Client: What surface of the target does the binder cover?

Consultant: A face of strands and loops on a DUF6984 domain-containing protein from Bacteroidota, mixing hydrophobic and charged side chains. All structures and effects here are computed by a model, not measured.

Client: The target sequence is: MQREIKQKEKDLIAYLLEQLPTNSNQYRIPLQVTELQDGGMGSIRLTDKGRHHKDLIQMQYVDVDGQMVIITLTESHAGELFELDIWKVDFSALKQYPTVEELKPLS

The starting antibody Fv is: VH: QVQLQQPGAELVKPGASVKMSCKASGYTFTSFGMTWVKQRPGQGLEWIGDIFPLFSFANYNEKFKSKATLTVDTSSSTAYMQLRSLTSEDSAVYYCARTLVYTYSSYGILDYWGQGTSVTVSS VL: DIVLTQSPVSLAVSLGQRATISCRASESLDDGFNAFLYWYQQKPGQAPKLLIYRASNLESGIPARFSGSGSRTDFTLTIHPVEADDVATYYCQQFMGGVTTFGGGTKLEIK

The two are predicted to dock like this:
Amino acid sequence: MQREIKQKEKDLIAYLLEQLPTNSNQYRIPLQVTELQDGGMGSIRLTDKGRHHKDLIQMQYVDVDGQMVIITLTESHAGELFELDIWKVDFSALKQYPTVEELKPLS
Amino acid sequence: QVQLQQPGAELVKPGASVKMSCKASGYTFTSFGMTWVKQRPGQGLEWIGDIFPLFSFANYNEKFKSKATLTVDTSSSTAYMQLRSLTSEDSAVYYCARTLVYTYSSYGILDYWGQGTSVTVSS
Amino acid sequence: DIVLTQSPVSLAVSLGQRATISCRASESLDDGFNAFLYWYQQKPGQAPKLLIYRASNLESGIPARFSGSGSRTDFTLTIHPVEADDVATYYCQQFMGGVTTFGGGTKLEIK
């Protein structure tokens, strides 16, 4: 479902871009996103065109129910932001959206 | 070259337990999950569960929660499945398969499979 | 659990012809952009092998004569041209919500 990006989503994506080794300012955070029907884990598509090309960065977050969550920011082959992928290991809905202080490198 | 090595056969008695191995090589063990699949003679494929070595976490098919226990030993790059309280219904080939993880969009892809362990439960 | 129904249960196809295998899901497998349906080949006496991921993407090393299509609940695996090496049972698979199910399989034989 297409909608305006939420402030918490913008903050998360901006933080992830800051962690990139190079060229973080080449990406534009869109004003419109599409919610993915992922069972409430919170994944969003950042463009409606193109195809997945590569993963830019991954971070981990522990939800308030103690379950591990992996957050991946991806790029299309056109060089645009593609998805903010949120995967919770038990596939349950995300209970609390992460703040940047709660993120840790995957390893 | 990715390889998943499983023992070829196990002959066990009813009521016993069996623990079978799946030894991985050719990739970073903790970067992938491991899925276990049952196939009875002449039958289709049935999902048992999957395990994620990095998180020490396993998902189970409800049908198998009381039957199977999935574990890993990261130091030896080996996944294990223990089946308990064996009956003739447990006679099958059991496969391990490497599972893509870490993203919602790639999760669950079973890109490499072991050769399977044939378990025969005989009275 | 999402039920996957494959048809036909078996088929016989002449060398060089087209084989078409159907998989129908009891619920939509789409997330808005991708369909989460996978195809595997199992030759007699061997482990399954991944052919197609996310409905239409060919796995590395798989010949281009294999293709997948479909969305939501209706999916198709197509083999054209059929070769002798394609004698196998083909399975569809899904994992929506972390619960994996397989179709019942379709056995392909050479006529």

Consultant: Numbering runs sequentially along each chain. Antibody positions are marked heavy-chain or light-chain; unmarked residues are the target's.

Client: Which way does binding move with heavy-chain Y to R at position 107, plus light-chain G to E at position 32 and G to L at position 97?

Consultant: Upward: predicted binding improves. In CDR-H3, the arginine keeps the tyrosine's W87 contact, leaves F91 and hydrogen-bonds to the I86 backbone. The glutamate newly reaches T34, while the leucine only grazes the target. No single replacement can take the credit; together they become the best design so far.

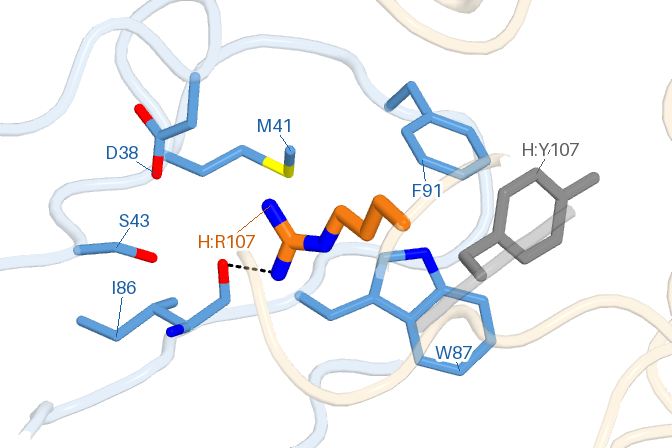
Heavy-chain Y to R at position 107 near I86, W87 and F91, with the old side chain gray, the new orange and target residues blue. Each close-up shows one of several predicted models, with close polar atoms joined by dashes; the text goes by what most predictions agree on, which may be fewer bonds.

Client: Do heavy-chain Y to K at position 102 and S to H at position 105 raise binding?

Consultant: They don't; predicted binding is about flat. Lysine gives up the tyrosine's packing on I70 and W87. Histidine keeps the serine's hydrogen bond to E83 and exchanges R45 for H52. Loss and gain may cancel, and neither replacement is kept.

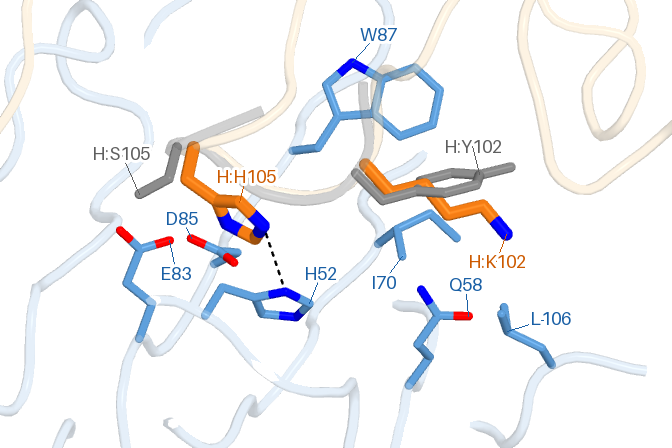
Heavy-chain Y to K at position 102 and S to H at position 105, near H52, I70, E83 and W87.

Client: Do heavy-chain V to I at position 101 and R to Q at position 107, with light-chain D to N at position 31, strengthen or weaken the complex?

Consultant: They are predicted to weaken it. Isoleucine retains W87 but loses F91. Glutamine reaches F91 but lacks the arginine's bond to I86, and asparagine stays against Q37. Heavy-chain Y104 also loses its hydrogen bond to Q37, so the cost may be spread across CDR-H3.

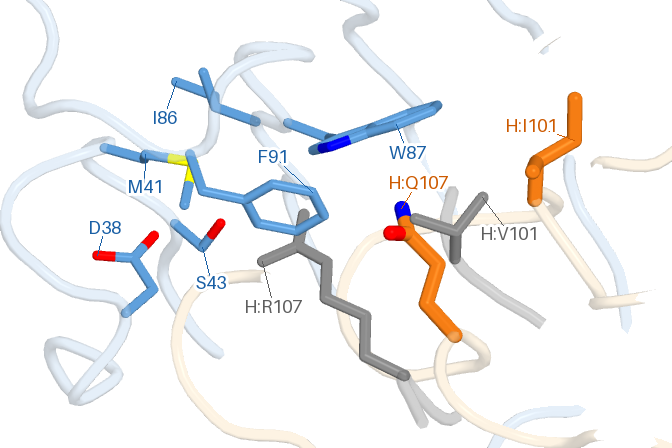
Heavy-chain R to Q at position 107 and V to I at position 101, near I86, W87 and F91.

Client: What is the direction for heavy-chain F to L at position 55 and Y to K at position 104?

Consultant: Sharply downward, in the prediction. Leucine, in CDR-H2, still touches M68, I70, W87 and V89, though with a smaller side chain. Lysine loses the tyrosine's packing and hydrogen bond at Q37. Both rings may supply a fit that aliphatic chains cannot.

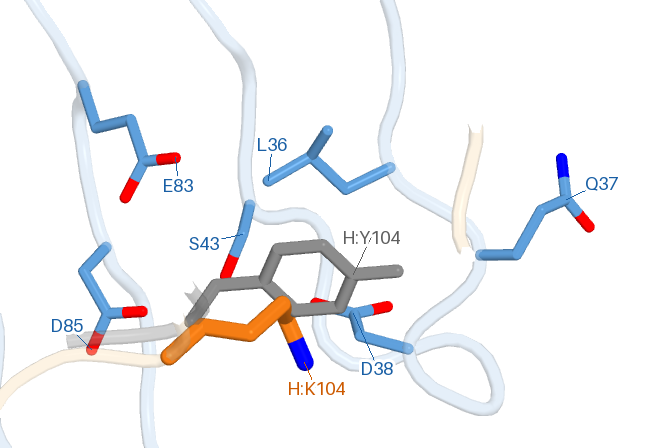
Heavy-chain Y to K at position 104, near L36, Q37 and D38.

Client: Is binding raised by heavy-chain L to T at position 54 and Y to W at position 102, with light-chain E to R at position 32?

Consultant: No, the model lowers it. Threonine lets go of L106, although tryptophan picks it up along with Q58, and arginine forms a salt bridge with D48. Heavy-chain S105 loses its bond to E83, but the contacts don't clearly explain the decline.

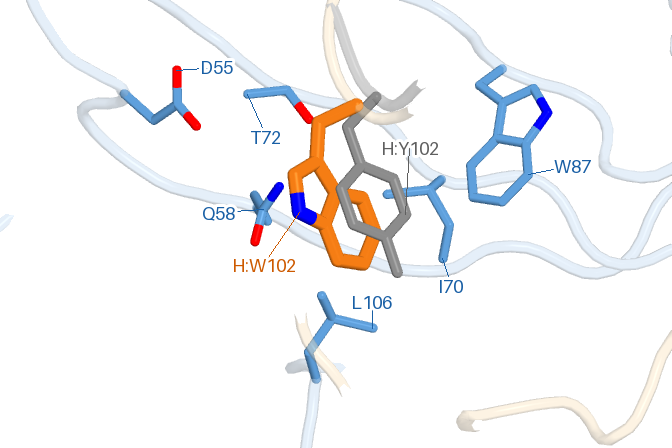
Heavy-chain Y to W at position 102, near Q58, I70, W87 and L106.

Client: Is the complex stronger or weaker with heavy-chain F to Y at position 57 and T to S at position 103?

Consultant: Neither, by prediction. Tyrosine lies against V89 and D90 as phenylalanine does, and serine hydrogen-bonds to D85, which threonine only brushes. These conservative replacements seem tolerated, but the best design so far stands.

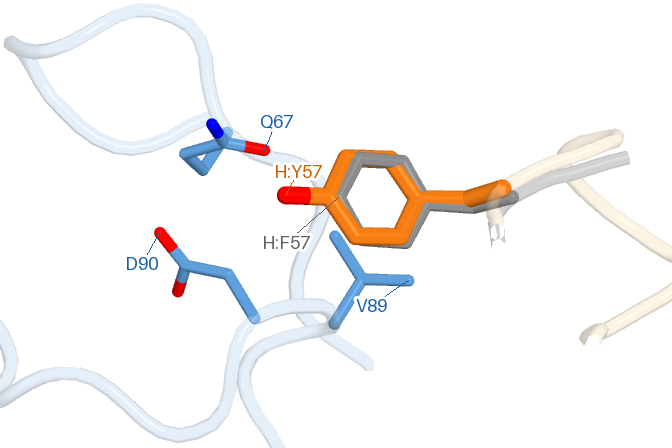
Heavy-chain F to Y at position 57, near V89 and D90.

Client: Where does binding go with heavy-chain N to S at position 59 and S to P at position 105?

Consultant: Predicted binding deteriorates greatly. The shorter serine loses the asparagine's hydrogen bond to the V89 backbone. Proline rests against E83 but gives up the bonds to it and R45, and may also constrain the loop.

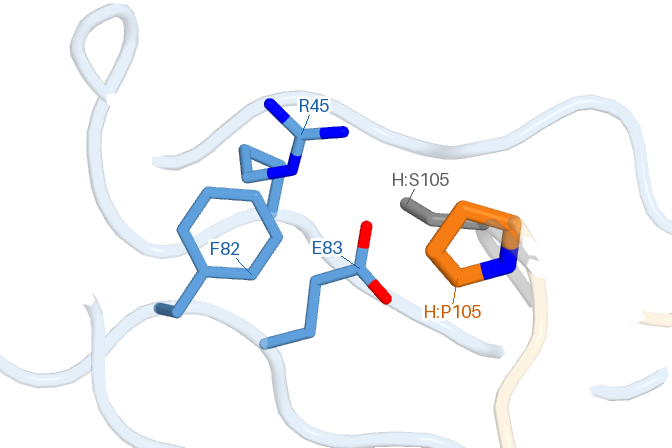
Heavy-chain S to P at position 105, near R45 and E83.

Client: Does binding rise with heavy-chain F to L at position 57, plus light-chain F to I at position 95 and G to W at position 98?

Consultant: It doesn't; it is predicted to fall steeply. Leucine keeps V89 but loses D90, and isoleucine loses F91. Tryptophan reaches F91 instead, apparently without compensating. The bond from heavy-chain N59 to V89 also disappears.

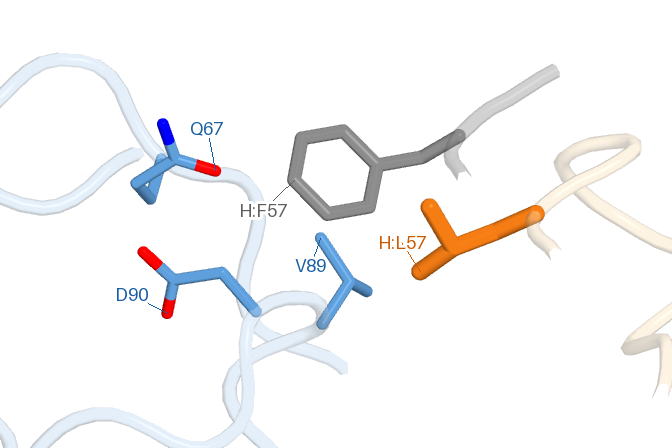
Heavy-chain F to L at position 57, near V89 and D90.

Client: Do heavy-chain Y to R at position 102, and light-chain L to I at position 97 and G to D at position 98, strengthen or weaken the complex?

Consultant: They weaken the modelled complex greatly. Arginine trades I70 and W87 for a salt bridge with D55, and isoleucine remains marginal. Aspartate sits against F91, plausibly a poor place for a charge. Heavy-chain R107 also loses hold of I86 and W87.

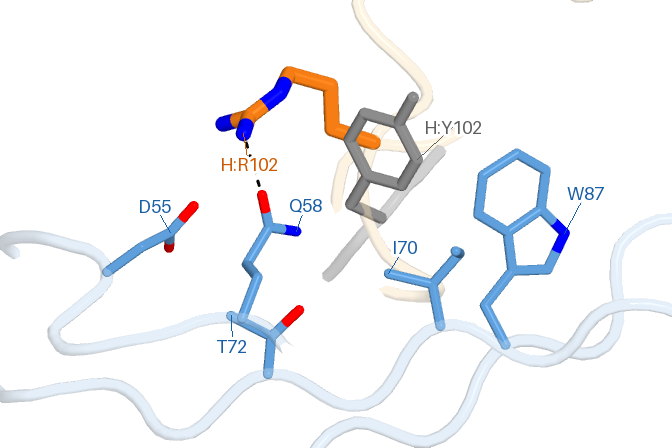
Heavy-chain Y to R at position 102, near D55, I70 and W87.

Client: Which direction follows from heavy-chain F to Y at position 32 and F to Y at position 57, with light-chain L to N at position 97?

Consultant: Essentially no predicted change. Heavy-chain position 32 makes no lasting contact either way, the ring at heavy-chain 57 keeps V89 and D90, and asparagine skims the target as leucine does. Nothing is carried forward.

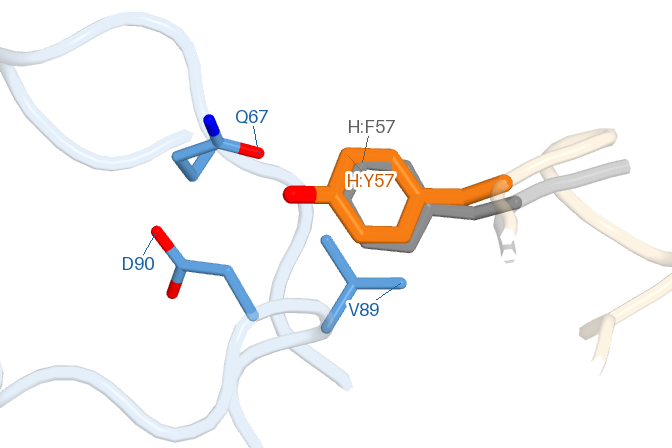
Heavy-chain F to Y at position 57, beside Q67, V89 and D90.

Client: Do heavy-chain L to E at position 54, F to E at position 57 and T to K at position 103 raise binding?

Consultant: No, expected binding drops a long way. The glutamates lose L106 and D90 respectively, and the second may be repelled by that aspartate. Lysine gains H52 and a salt bridge with D55, seemingly too little to offset the lost packing.

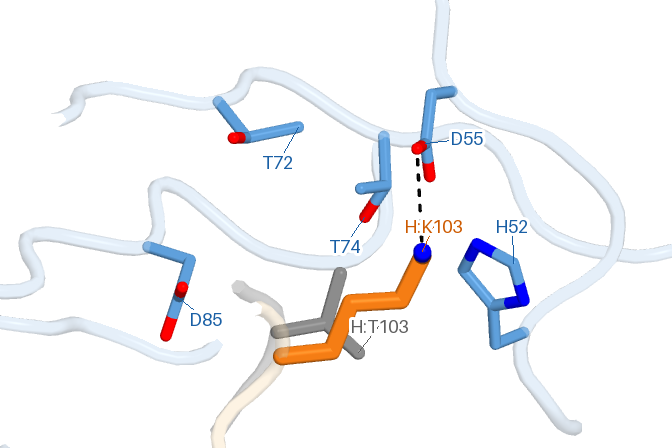
Heavy-chain T to K at position 103, near H52 and D55.

Client: Is the complex strengthened or weakened by heavy-chain L to E at position 54 and S to K at position 105, with light-chain L to G at position 97?

Consultant: Much weakened, the model says. Glutamate again loses L106, lysine swaps the serine's hydrogen bonds for a salt bridge with E83, and glycine only grazes F91. Neighboring residues lose packing on F91 and I70, which may outweigh the ion pair.

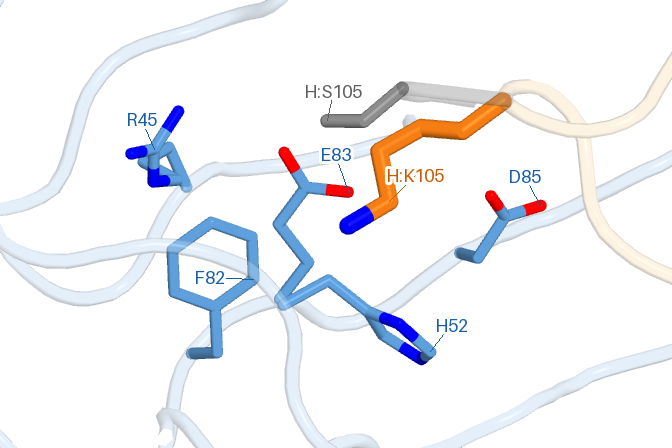
Heavy-chain S to K at position 105, near R45 and E83.

Client: Which way does binding move with heavy-chain F to M at position 52, F to L at position 55 and N to D at position 59?

Consultant: Far downward, as computed. Methionine loses F91, leucine loses I70 and V89, and aspartate loses the V89 backbone bond, perhaps because it cannot donate one as asparagine can. Much of CDR-H2's grip goes at once.

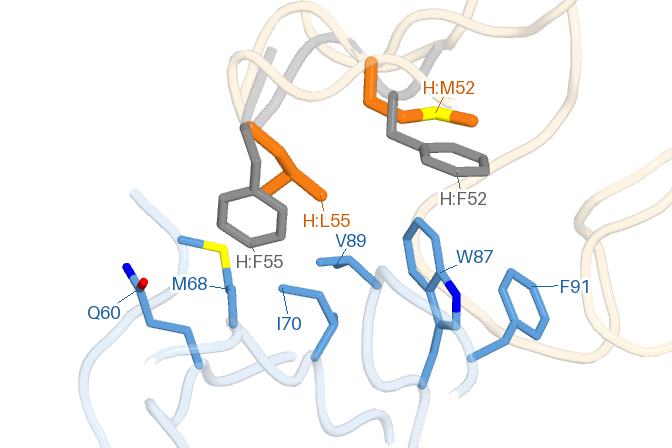
Heavy-chain F to L at position 55 and F to M at position 52, near I70, W87, V89 and F91.

Client: Does binding increase with heavy-chain F to R at position 52 and F to V at position 55, plus light-chain E to S at position 32?

Consultant: It doesn't; the predicted loss is large. Arginine retains only W87, valine loses I70 and W87, and serine hardly reaches T34. This again suggests that the hydrophobic patch suits aromatic rings.

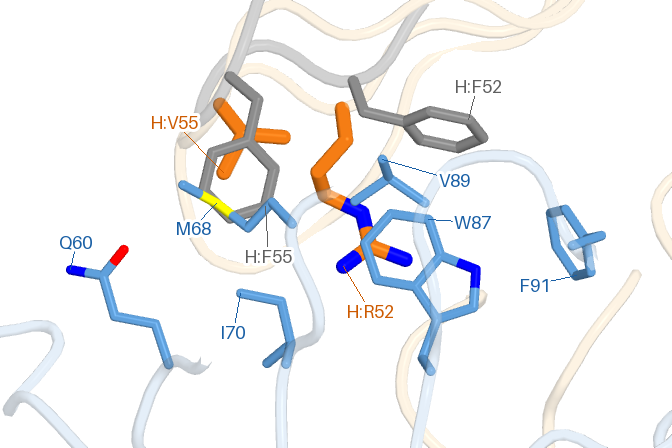
Heavy-chain F to V at position 55 and F to R at position 52, near M68, I70, W87 and V89.

Client: Do heavy-chain F to Y at position 57 and S to F at position 106, with light-chain M to R at position 96, strengthen or weaken the complex?

Consultant: They strengthen it in the prediction, giving a new best design so far. Phenylalanine reaches H52 where serine had no lasting contact; arginine, like methionine, has none. Tyrosine keeps V89 and D90 and appears in two unchanged outcomes, so the gain probably lies with the other replacements.

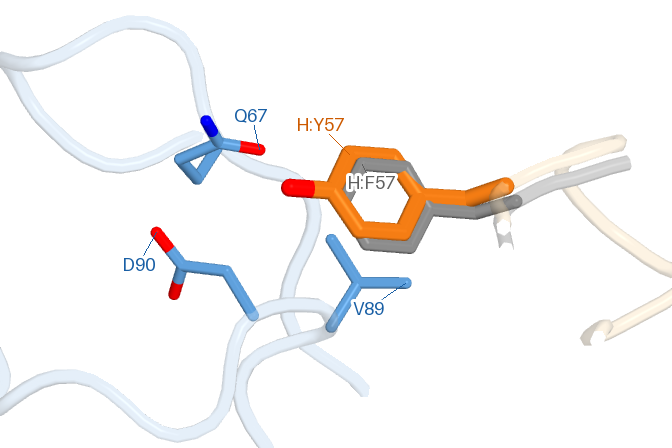
Heavy-chain F to Y at position 57, with Q67, V89 and D90.

Client: What is the direction for heavy-chain V to G at position 101, plus light-chain E to G at position 32 and L to N at position 97?

Consultant: Predicted binding deteriorates severely. The heavy-chain glycine loses W87 and F91, and the light-chain glycine loses T34 and M1. Asparagine stays peripheral and was tolerated earlier, so the missing side chains are the likelier cause.

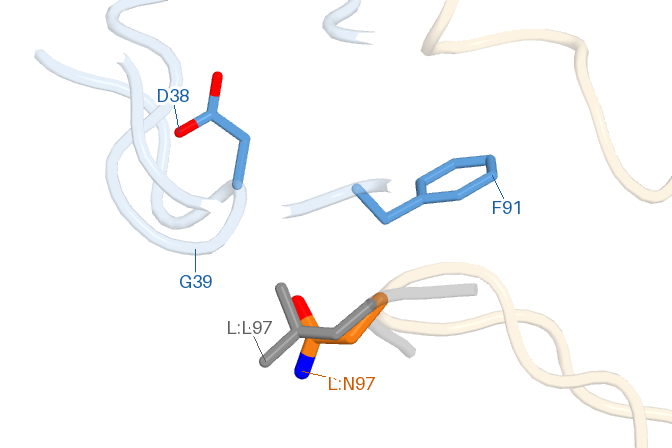
Light-chain L to N at position 97, near D38, G39 and F91.

Client: Do heavy-chain G to L at position 33 and S to Y at position 105 raise binding?

Consultant: They do, by prediction, and both are kept. Leucine gives CDR-H1 a contact with W87 that glycine lacked. Tyrosine lies against R51, H52 and F82 and holds E83 through a backbone hydrogen bond. The added packing plausibly outweighs losses elsewhere, including heavy-chain R107's bond to I86.

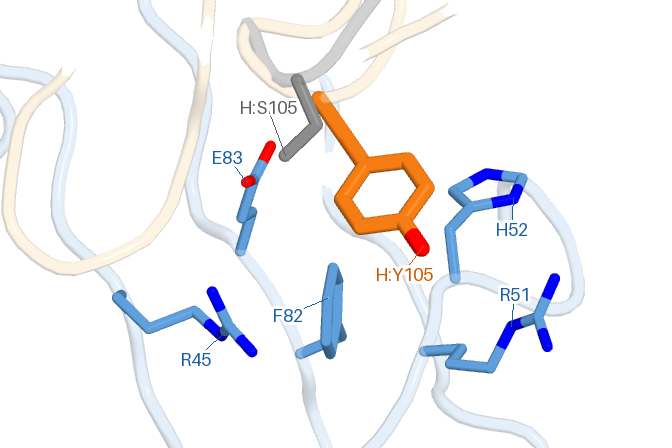
Heavy-chain S to Y at position 105, near R51, H52, F82 and E83.

Client: Which design is best overall?

Consultant: That last one, with a confidently modelled interface and far better predicted binding than the start: VH: QVQLQQPGAELVKPGASVKMSCKASGYTFTSFLMTWVKQRPGQGLEWIGDIFPLFSYANYNEKFKSKATLTVDTSSSTAYMQLRSLTSEDSAVYYCARTLVYTYYFRGILDYWGQGTSVTVSS VL: DIVLTQSPVSLAVSLGQRATISCRASESLDDEFNAFLYWYQQKPGQAPKLLIYRASNLESGIPARFSGSGSRTDFTLTIHPVEADDVATYYCQQFRLGVTTFGGGTKLEIK

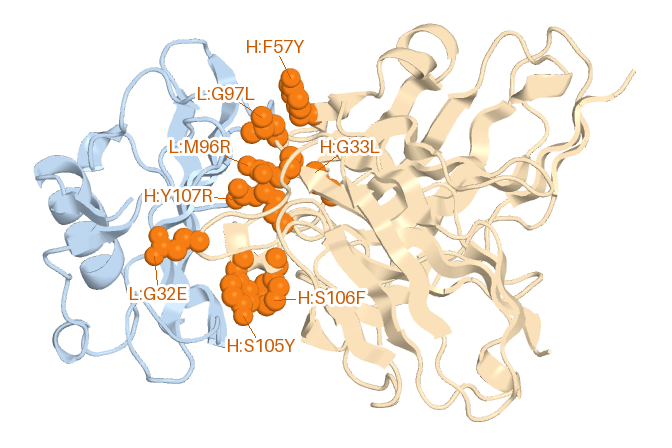
The final complex, target pale blue and binder pale orange, with side chains that differ from the start as orange spheres.

Client: What does this target want from a binder?

Consultant: The predictions favor hydrophobic cover around W87, I70 and V89, from heavy-chain L33, F52, F55, V101 and Y102. They favor F or Y at heavy-chain 57, and heavy-chain N59 for bonding to the V89 backbone. Aromatic heavy-chain Y104, Y105 and F106 cover the L36 to D38 loop and the H52 region, while heavy-chain R107 meets W87 and F91. Light-chain F33 lies against L36 and R45, and light-chain F95 against F91.

Replacements came in groups, so individual roles are inferred. Still, the predictions argue against removing the CDR-H2 rings, glycine at heavy-chain 101, proline at heavy-chain 105, and sacrificing packing for salt bridges.